Our target was SsrA-binding protein from Chlorobium chlorochromatii, and we started from a minibinder of 66 residues. Every structure here was computed, and every verdict on binding came from a prediction about the interface, not from a measurement.

Target sequence: MSKQPQQRYAEAIVNRKARHEFEIIETFVAGIQLAGSEVKSVRLGQASLNESFAIILRNEVWLENMQITPYKHNRMEVLEAKRSRKLLLHKKEIAKLQAKVSEKGLTLVPLKAFFTPHGLLKIELAIARGKKLYDKRETLKNRENQRHLDQLRKQYS

Starting design: SKARIQREQDKLFEAIRKNKDKFSSQQIRALLQIAQLSTDRADFERKLGKSDDAEMRRKMRAVLAQ

A model of the two together, with the target as the first chain:
Amino acid sequence: MSKQPQQRYAEAIVNRKARHEFEIIETFVAGIQLAGSEVKSVRLGQASLNESFAIILRNEVWLENMQITPYKHNRMEVLEAKRSRKLLLHKKEIAKLQAKVSEKGLTLVPLKAFFTPHGLLKIELAIARGKKLYDKRETLKNRENQRHLDQLRKQYS
Amino acid sequence: SKARIQREQDKLFEAIRKNKDKFSSQQIRALLQIAQLSTDRADFERKLGKSDDAEMRRKMRAVLAQ
Repeated sequence: MSKQPQQRYAEAIVNRKARHEFEIIETFVAGIQLAGSEVKSVRLGQASLNESFAIILRNEVWLENMQITPYKHNRMEVLEAKRSRKLLLHKKEIAKLQAKVSEKGLTLVPLKAFFTPHGLLKIELAIARGKKLYDKRETLKNRENQRHLDQLRKQYS
Repeated sequence: SKARIQREQDKLFEAIRKNKDKFSSQQIRALLQIAQLSTDRADFERKLGKSDDAEMRRKMRAVLAQ
């Protein structure tokens, strides 16, 4: 059991890798449809947004791979830790997201899960583009190859 | 014909979600992203064929053949 002082609100669940892996283009605040046992687990910090993303199906936005640890004292309901969860957004926002997911290279990524002062759980959802880590590695290899070739030219010239 | 496309997408999503244990998280993301843009199984298989992830293609084709 945690011995930390009880806070008025839980600390945010942050997707720490998202800003390293993606360029963030635009953000939205969404509600999320959770069971009461899942809300309890999130308040305890027993959740992760690692490797999570959103997709659109039937004009609804679904958060995939958000992990919420099953609440230990729930005897009536056992839910999969990584089940799909509906995000709650205005119809106009969903339409915008639908248009954006059709664009090549764009992904919907949650940045954080947080509680409002009124106790409502929200997801900060981003339209994001993957960063070009491959170009960085290739540039380093090309520099080393060029240096090696220059050394050989000097040796044989 | 939106209703038919939605039913076809539902089938694809269900197949992918039921078989999450066979794929990495990045592969699941790729498969679902293809499925959300696909009109039917044939369109999905065509788009899947453009992926450079041969193992994902092989495994997903096996899932669809069940």

The binder met the target with two helices. On helix 1, Gln6 hydrogen-bonded to target Arg58, and Asp10 formed a salt bridge with the same loop residue. Binder Phe13 lay against target strand residues Ile55 and Leu57. Binder Arg17 and Lys20 paired with target Glu64, and Arg17 also hydrogen-bonded to target Ser84.

On helix 2, Ser25 touched target Glu51, Arg29 rested on target Phe53, and Leu32 spanned target Phe53 and Glu64. Binder Gln36 met target Ile55 and Val101 and hydrogen-bonded to the backbone of target Ile56, while binder Leu37 touched target Ser102.

Each step made replacements in the best binder so far, which I will call the reference, and was judged against it.

## Step 1: R17N, K20Q, S25T

With R17N, K20Q and S25T, predicted affinity was far lower. The variant could not be placed reliably, so its contacts were unknown. Both positive side chains that had paired with target Glu64 became neutral, a plausible cause, though I cannot separate it from the change beside target Glu51.

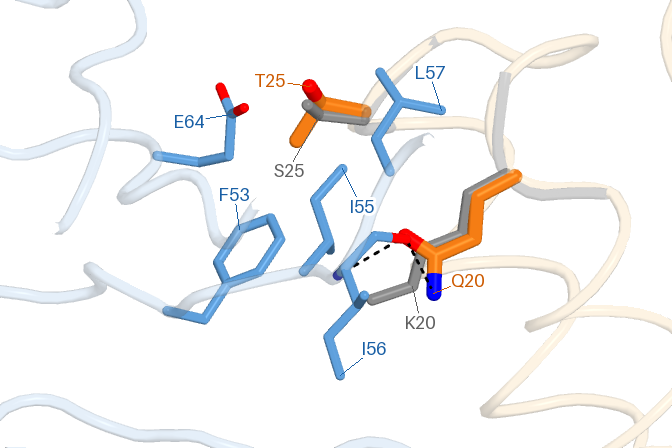
K20Q and S25T near target Phe53, Ile55 and Glu64, with the old binder laid onto the new pose, old side chains gray, new ones orange and target residues blue. Only one of the repeated predictions is pictured each time, with dashes for its possible hydrogen bonds; the text follows the consensus of the predictions, so the two can differ.

## Step 2: Q6R, K18Q, R29M

Together, Q6R, K18Q and R29M were computed to be unfavorable. Binder position 6 traded its hydrogen bond to target Arg58 for one to the backbone of target Ile56, and position 18 had no lasting contact either way. Met29 kept target Phe53 and added Thr107 and Leu133. However, the binder shifted and its Asp10 lost the salt bridge, which may have outweighed the gains.

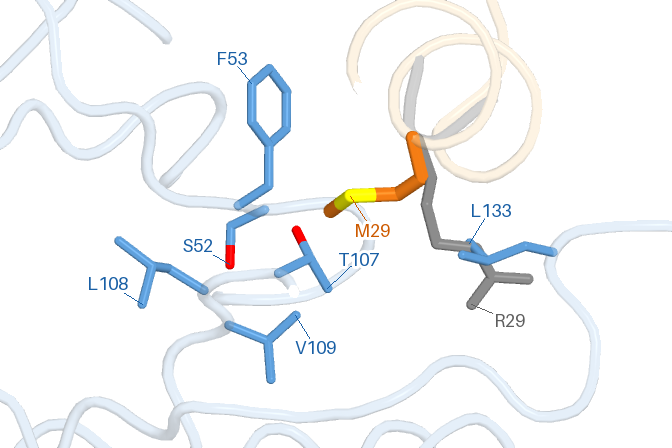
R29M near target Phe53, Thr107 and Leu133, with the old binder laid onto the new pose.

## Step 3: Q9W

The Q9W variant was expected to be a much weaker binder. Glutamine had only grazed target Leu57, whereas tryptophan lay against it. Other contacts appeared too, while binder Leu37 left target Ser102. These changes did not explain so large a penalty.

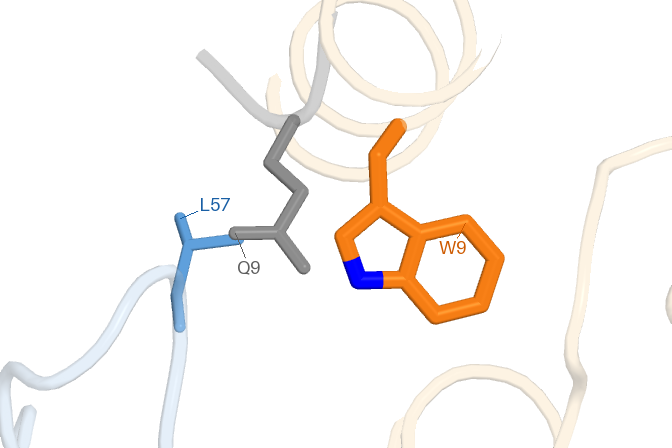
Q9W beside target Leu57.

## Step 4: L32N, Q33S

Predicted affinity fell sharply with L32N and Q33S, and no dependable bound arrangement emerged. Binder Leu32 had covered target Phe53, while Gln33 had only brushed target Thr107. I suspect that a small polar asparagine was a poor partner for the aromatic ring, but neither replacement was tested alone.

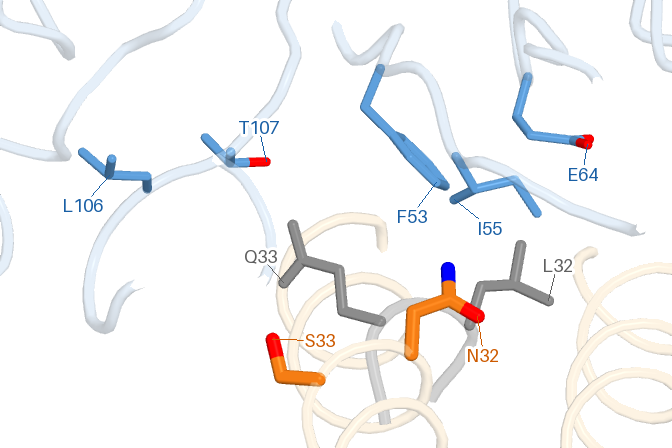
L32N and Q33S with target Phe53, Glu64 and Thr107.

## Step 5: Q9V, R29M

Combining Q9V with R29M gave lower predicted affinity. Binder Val9 lost the faint contact with target Leu57, and Met29 reached beyond target Phe53 to Phe22 and Leu133. The binder moved, taking its Phe13 off target Ile55 and Leu57, so better packing in one place may have cost packing in another. The starting design remained the reference.

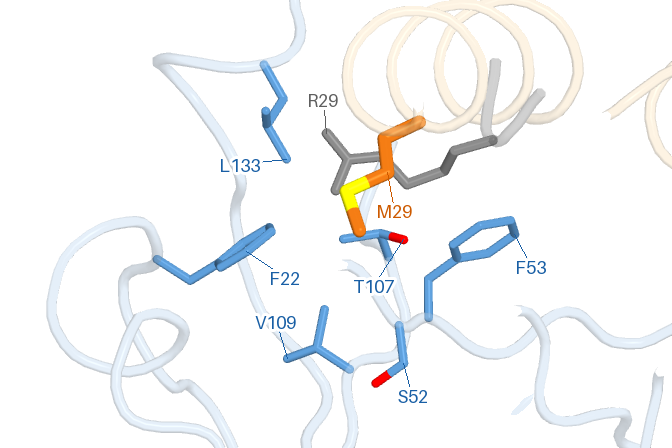
R29M among target Phe22, Phe53 and Leu133.

## Step 6: Q26K

The single replacement Q26K was computed to be favorable, and this variant became the reference. Neither glutamine nor lysine at this helix 2 position held a steady contact with the target. A longer-range effect of the added charge was possible, but the contacts offered no explanation.

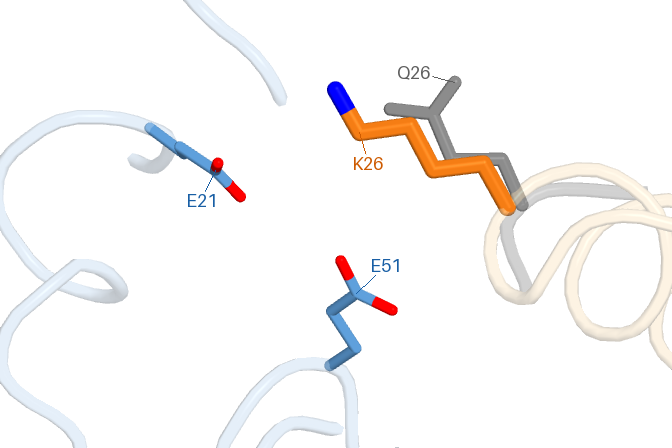
Q26K with target Glu21 and Glu51.

## Step 7: L32Y

L32Y left predicted affinity about the same and was not kept. Tyrosine preserved leucine's contacts with target Phe53 and Glu64 and added Ile55. As the pose shifted, however, binder Phe13 lost its packing and Asp10 its salt bridge. Gains and losses may have cancelled.

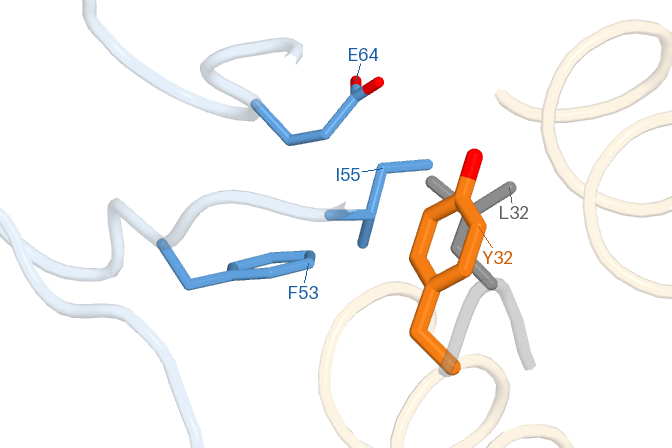
L32Y beside target Phe53, Ile55 and Glu64.

## Step 8: S25A

S25A was computed to be roughly neutral, so the reference stood. Alanine still touched target Glu51 but lacked the hydrogen bond that serine made in the reference. That suggested the hydroxyl was dispensable, although small changes elsewhere may have compensated.

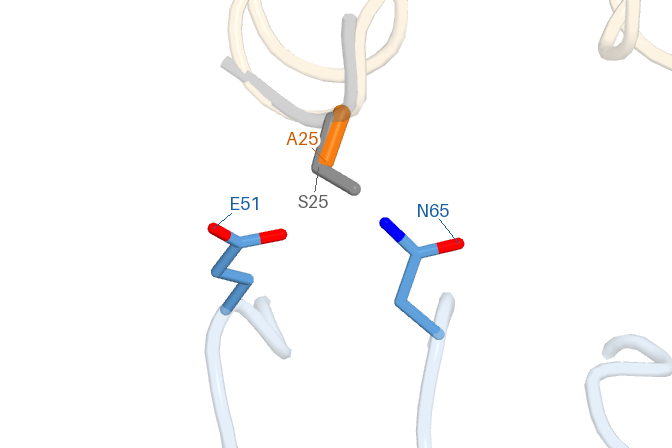
S25A near target Glu51 and Asn65.

## Step 9: R29M, Q33K

With R29M and Q33K, the design was expected to bind about as well as the reference, and neither was retained. Methionine, like arginine, rested on target Phe53. Binder position 33 gave up a hydrogen bond to target Thr107 for only glancing contact with Ile55 and Leu106. Binder Ile28 gained target Phe53 while Phe13 lost target Ile55, perhaps an even trade.

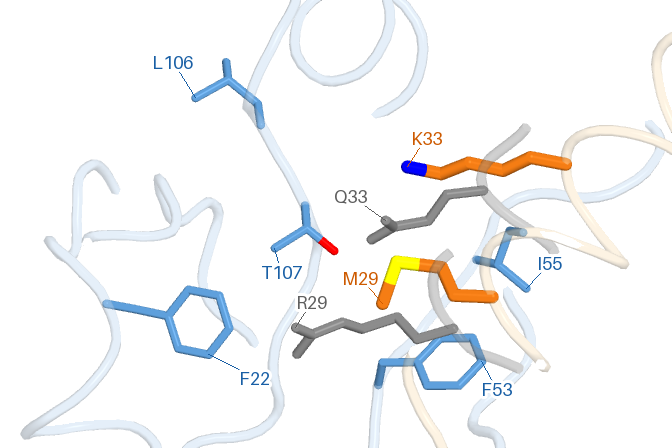
R29M and Q33K with target Phe53, Ile55, Leu106 and Thr107.

## Step 10: R17Q, K26Y, L32K

R17Q, K26Y and L32K lowered predicted affinity. Binder Gln17 lost arginine's salt bridge to target Glu64 and its hydrogen bond to Ser84, and binder Tyr26 only skimmed the target. In a shifted pose, binder Lys32 stayed on target Phe53 and formed its own bridge to Glu64. Supplying the charge from helix 2 apparently did not cover the combined cost.

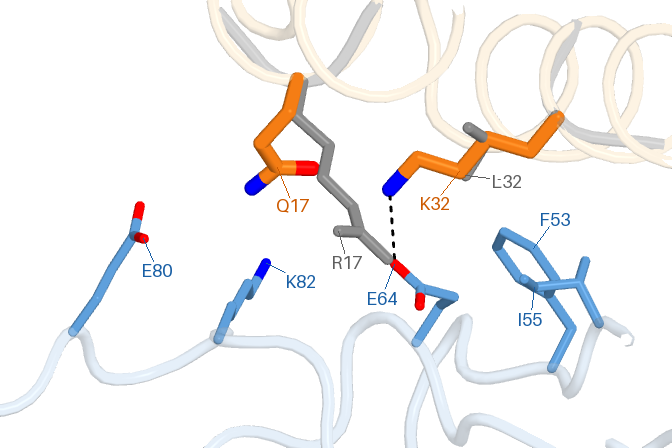
L32K and R17Q near target Phe53, Glu64 and Glu80, with the old binder laid onto the new pose.

## Step 11: R29M

On its own, R29M was computed to be strongly unfavorable. Methionine kept target Phe53 and added Thr107, so little looked amiss locally. On helix 1, though, Asp10 ceded its salt bridge with target Arg58 to binder Glu14, Phe13 left target Ile55, and Arg17 lost target Ser84. In this background, the cost seemed to lie in how the other helix sat.

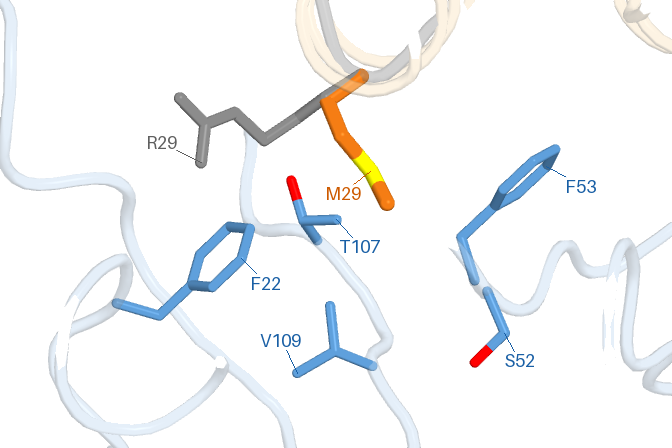
R29M near target Phe22, Phe53 and Thr107, with the old binder laid onto the new pose.

## Step 12: Q6T, D10Q

A much weaker binder was expected from Q6T and D10Q. Both original residues had engaged target Arg58. Now Thr6 hardly reached the target, and the uncharged Gln10 turned to target Leu57 and the backbone of Ile56. The binder shifted and its Phe13 lost its packing. Removing an acid beside the Arg58 loop may have contributed.

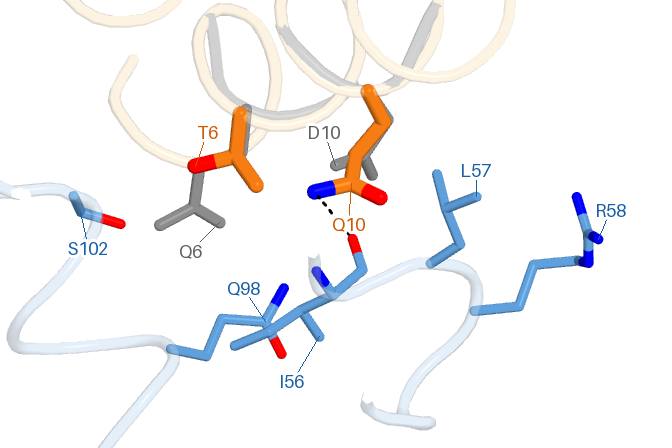
D10Q and Q6T near target Ile56, Leu57 and Arg58, with the old binder laid onto the new pose.

## Step 13: F13K, S25A, Q33K

Predicted affinity was higher with F13K, S25A and Q33K, and all three entered the reference. Like phenylalanine, binder Lys13 lay against target Ile55 and Leu57, but it also hydrogen-bonded to the backbone of Ile56. Lysine can do both because its hydrocarbon stem ends in an amine. Binder Ala25 hydrogen-bonded to target Glu51 through its backbone, while Lys33 lost glutamine's bond to target Thr107.

The pose shifted too: binder Glu14 replaced Asp10 in the salt bridge to target Arg58, and binder Arg29 left target Phe53. Lys13 was an appealing explanation, but the credit belonged to the set.

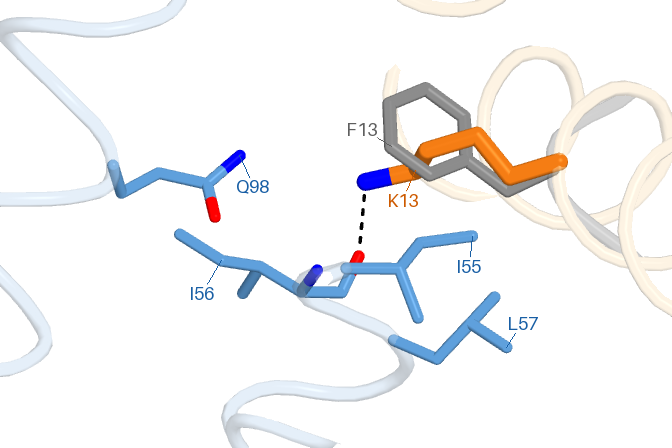
F13K near target Ile55, Ile56 and Leu57, with the old binder laid onto the new pose.

## Step 14: R29M, L32Y

The pair R29M and L32Y was computed to be favorable and was carried forward. Binder Arg29 had been lying on target Phe22 and Thr107, paired with Glu21. Methionine gave up that salt bridge, kept the packing and reached target Phe53. Binder Tyr32 retained leucine's contacts with target Phe53 and Ile55 and added Glu64. Helix 1 also gained hydrogen bonds to target Asn59 and the backbone of Arg58.

Recall that, singly and in the earlier reference, R29M was predicted to be very costly and L32Y neutral. The new background, their pairing, or both may have made the difference.

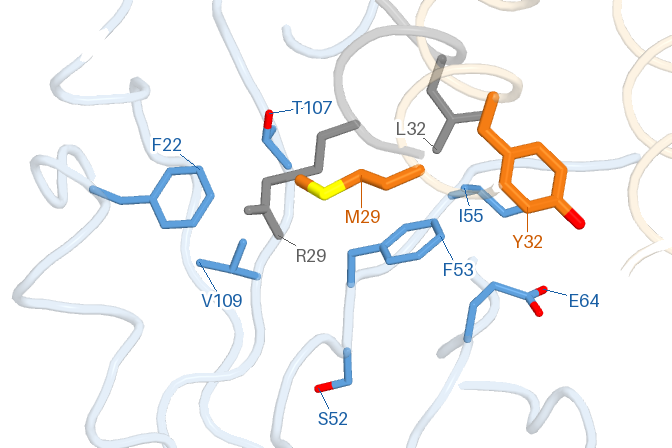
R29M and L32Y with target Phe22, Phe53, Ile55, Glu64 and Thr107.

## Step 15: Q36M, L37D

Q36M with L37D gave far lower predicted affinity. Binder Met36 still touched target Val101 but lost glutamine's hydrogen bond to Ser102, and binder Asp37 lost leucine's contact with target Lys104. Farther away, binder Arg17 let go of target Glu64 and Ser84. Either the local or the distant losses could have mattered.

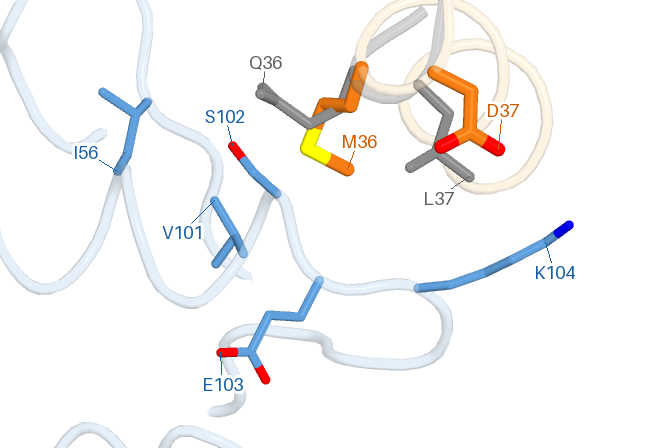
Q36M and L37D near target Val101, Ser102 and Lys104.

## Step 16: E14L

E14L made little difference to predicted affinity and was not adopted. Leucine kept this helix 1 position against target Leu57 but could not form glutamate's salt bridge with target Arg58. That particular bridge therefore appeared to be expendable.

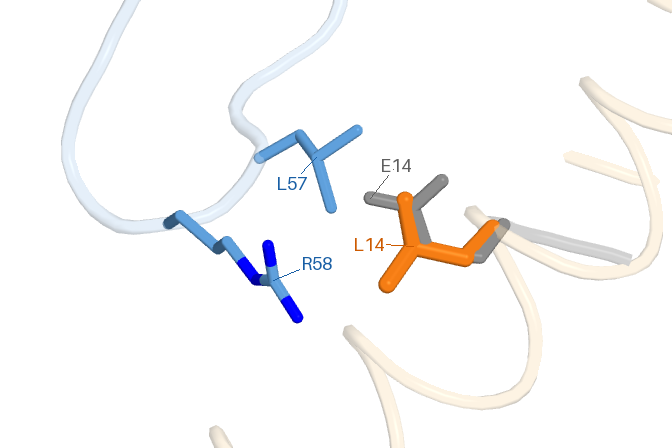
E14L beside target Leu57 and Arg58.

## Step 17: Q6H, D10I

The variant carrying Q6H and D10I was expected to be a far weaker binder. The hydrogen bond from binder position 6 moved from target Asn59 to Gln98. Binder Ile10 still touched target Leu57 and Arg58 but lacked aspartate's bond to the Arg58 backbone. Binder Arg17 also lost target Trp62, Glu64 and Ser84. As in step 12, changing the original polar pair seemed to unsettle helix 1.

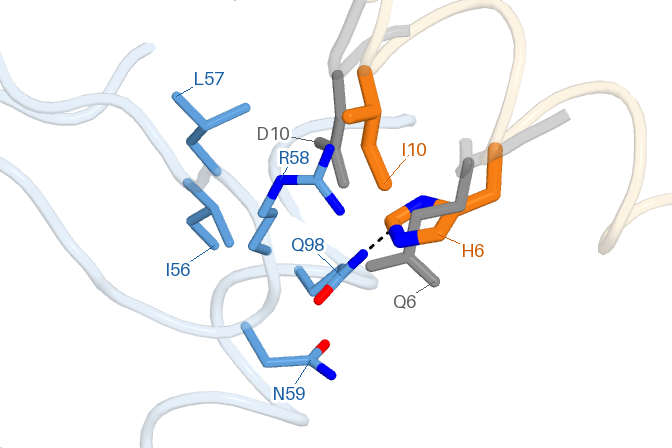
D10I and Q6H with target Leu57, Arg58, Asn59 and Gln98.

## Step 18: I28L

I28L raised predicted affinity and joined the reference. Both isomers lay against target Phe53 from helix 2, while binder Lys20 lost its bridge to target Glu64 and Met29 left target Thr107. Leucine generally suits a helix better and may have fitted the ring more comfortably, but the contacts did not account for the gain.

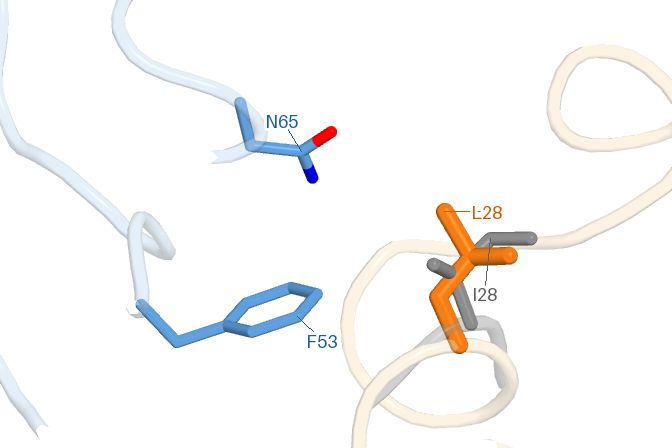
I28L near target Phe53 and Asn65.

## The final design and what the target wants

That variant was the best overall, with a confidently modelled interface and far higher predicted affinity than the start. It carried F13K, S25A, Q26K, I28L, R29M, L32Y and Q33K.

Final design: SKARIQREQDKLKEAIRKNKDKFSAKQLMALYKIAQLSTDRADFERKLGKSDDAEMRRKMRAVLAQ

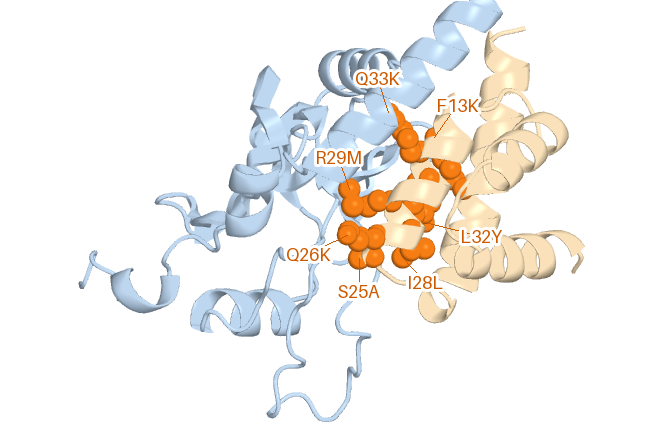
The whole final complex, with the target pale blue, the binder pale orange and side chains that differ from the start as orange spheres.

So what did the predictions favor? On helix 2, they favored hydrophobic cover for target Phe53, supplied by binder Leu28, Met29 and Tyr32, with the tyrosine extending to target Ile55. Methionine was part of a gain only alongside Tyr32 and after the step 13 replacements. Further along, binder Lys33 ended up hydrogen-bonded to the backbone of target Val101, Glu103 and Leu106, and binder Gln36 to target Ser102. Alanine sufficed at binder position 25, and lysine was preferred to glutamine at 26.

On helix 1, they favored side chains able to make polar bonds: Gln6 and Asp10 at the target's Arg58 and Asn59 loop, Lys13 reaching across target Leu57 to the Ile56 backbone, and Arg17 holding target Glu64 and Ser84. Binder position 14 accepted either glutamate or leucine.

The predictions argued against tryptophan at binder position 9. They also disfavored combinations that removed the acid at 10 or the arginine at 17, put asparagine at 32, or placed methionine and aspartate at 36 and 37. Added contact at one position was often not enough, and the predictions favored replacements that suited how both helices sat on the target.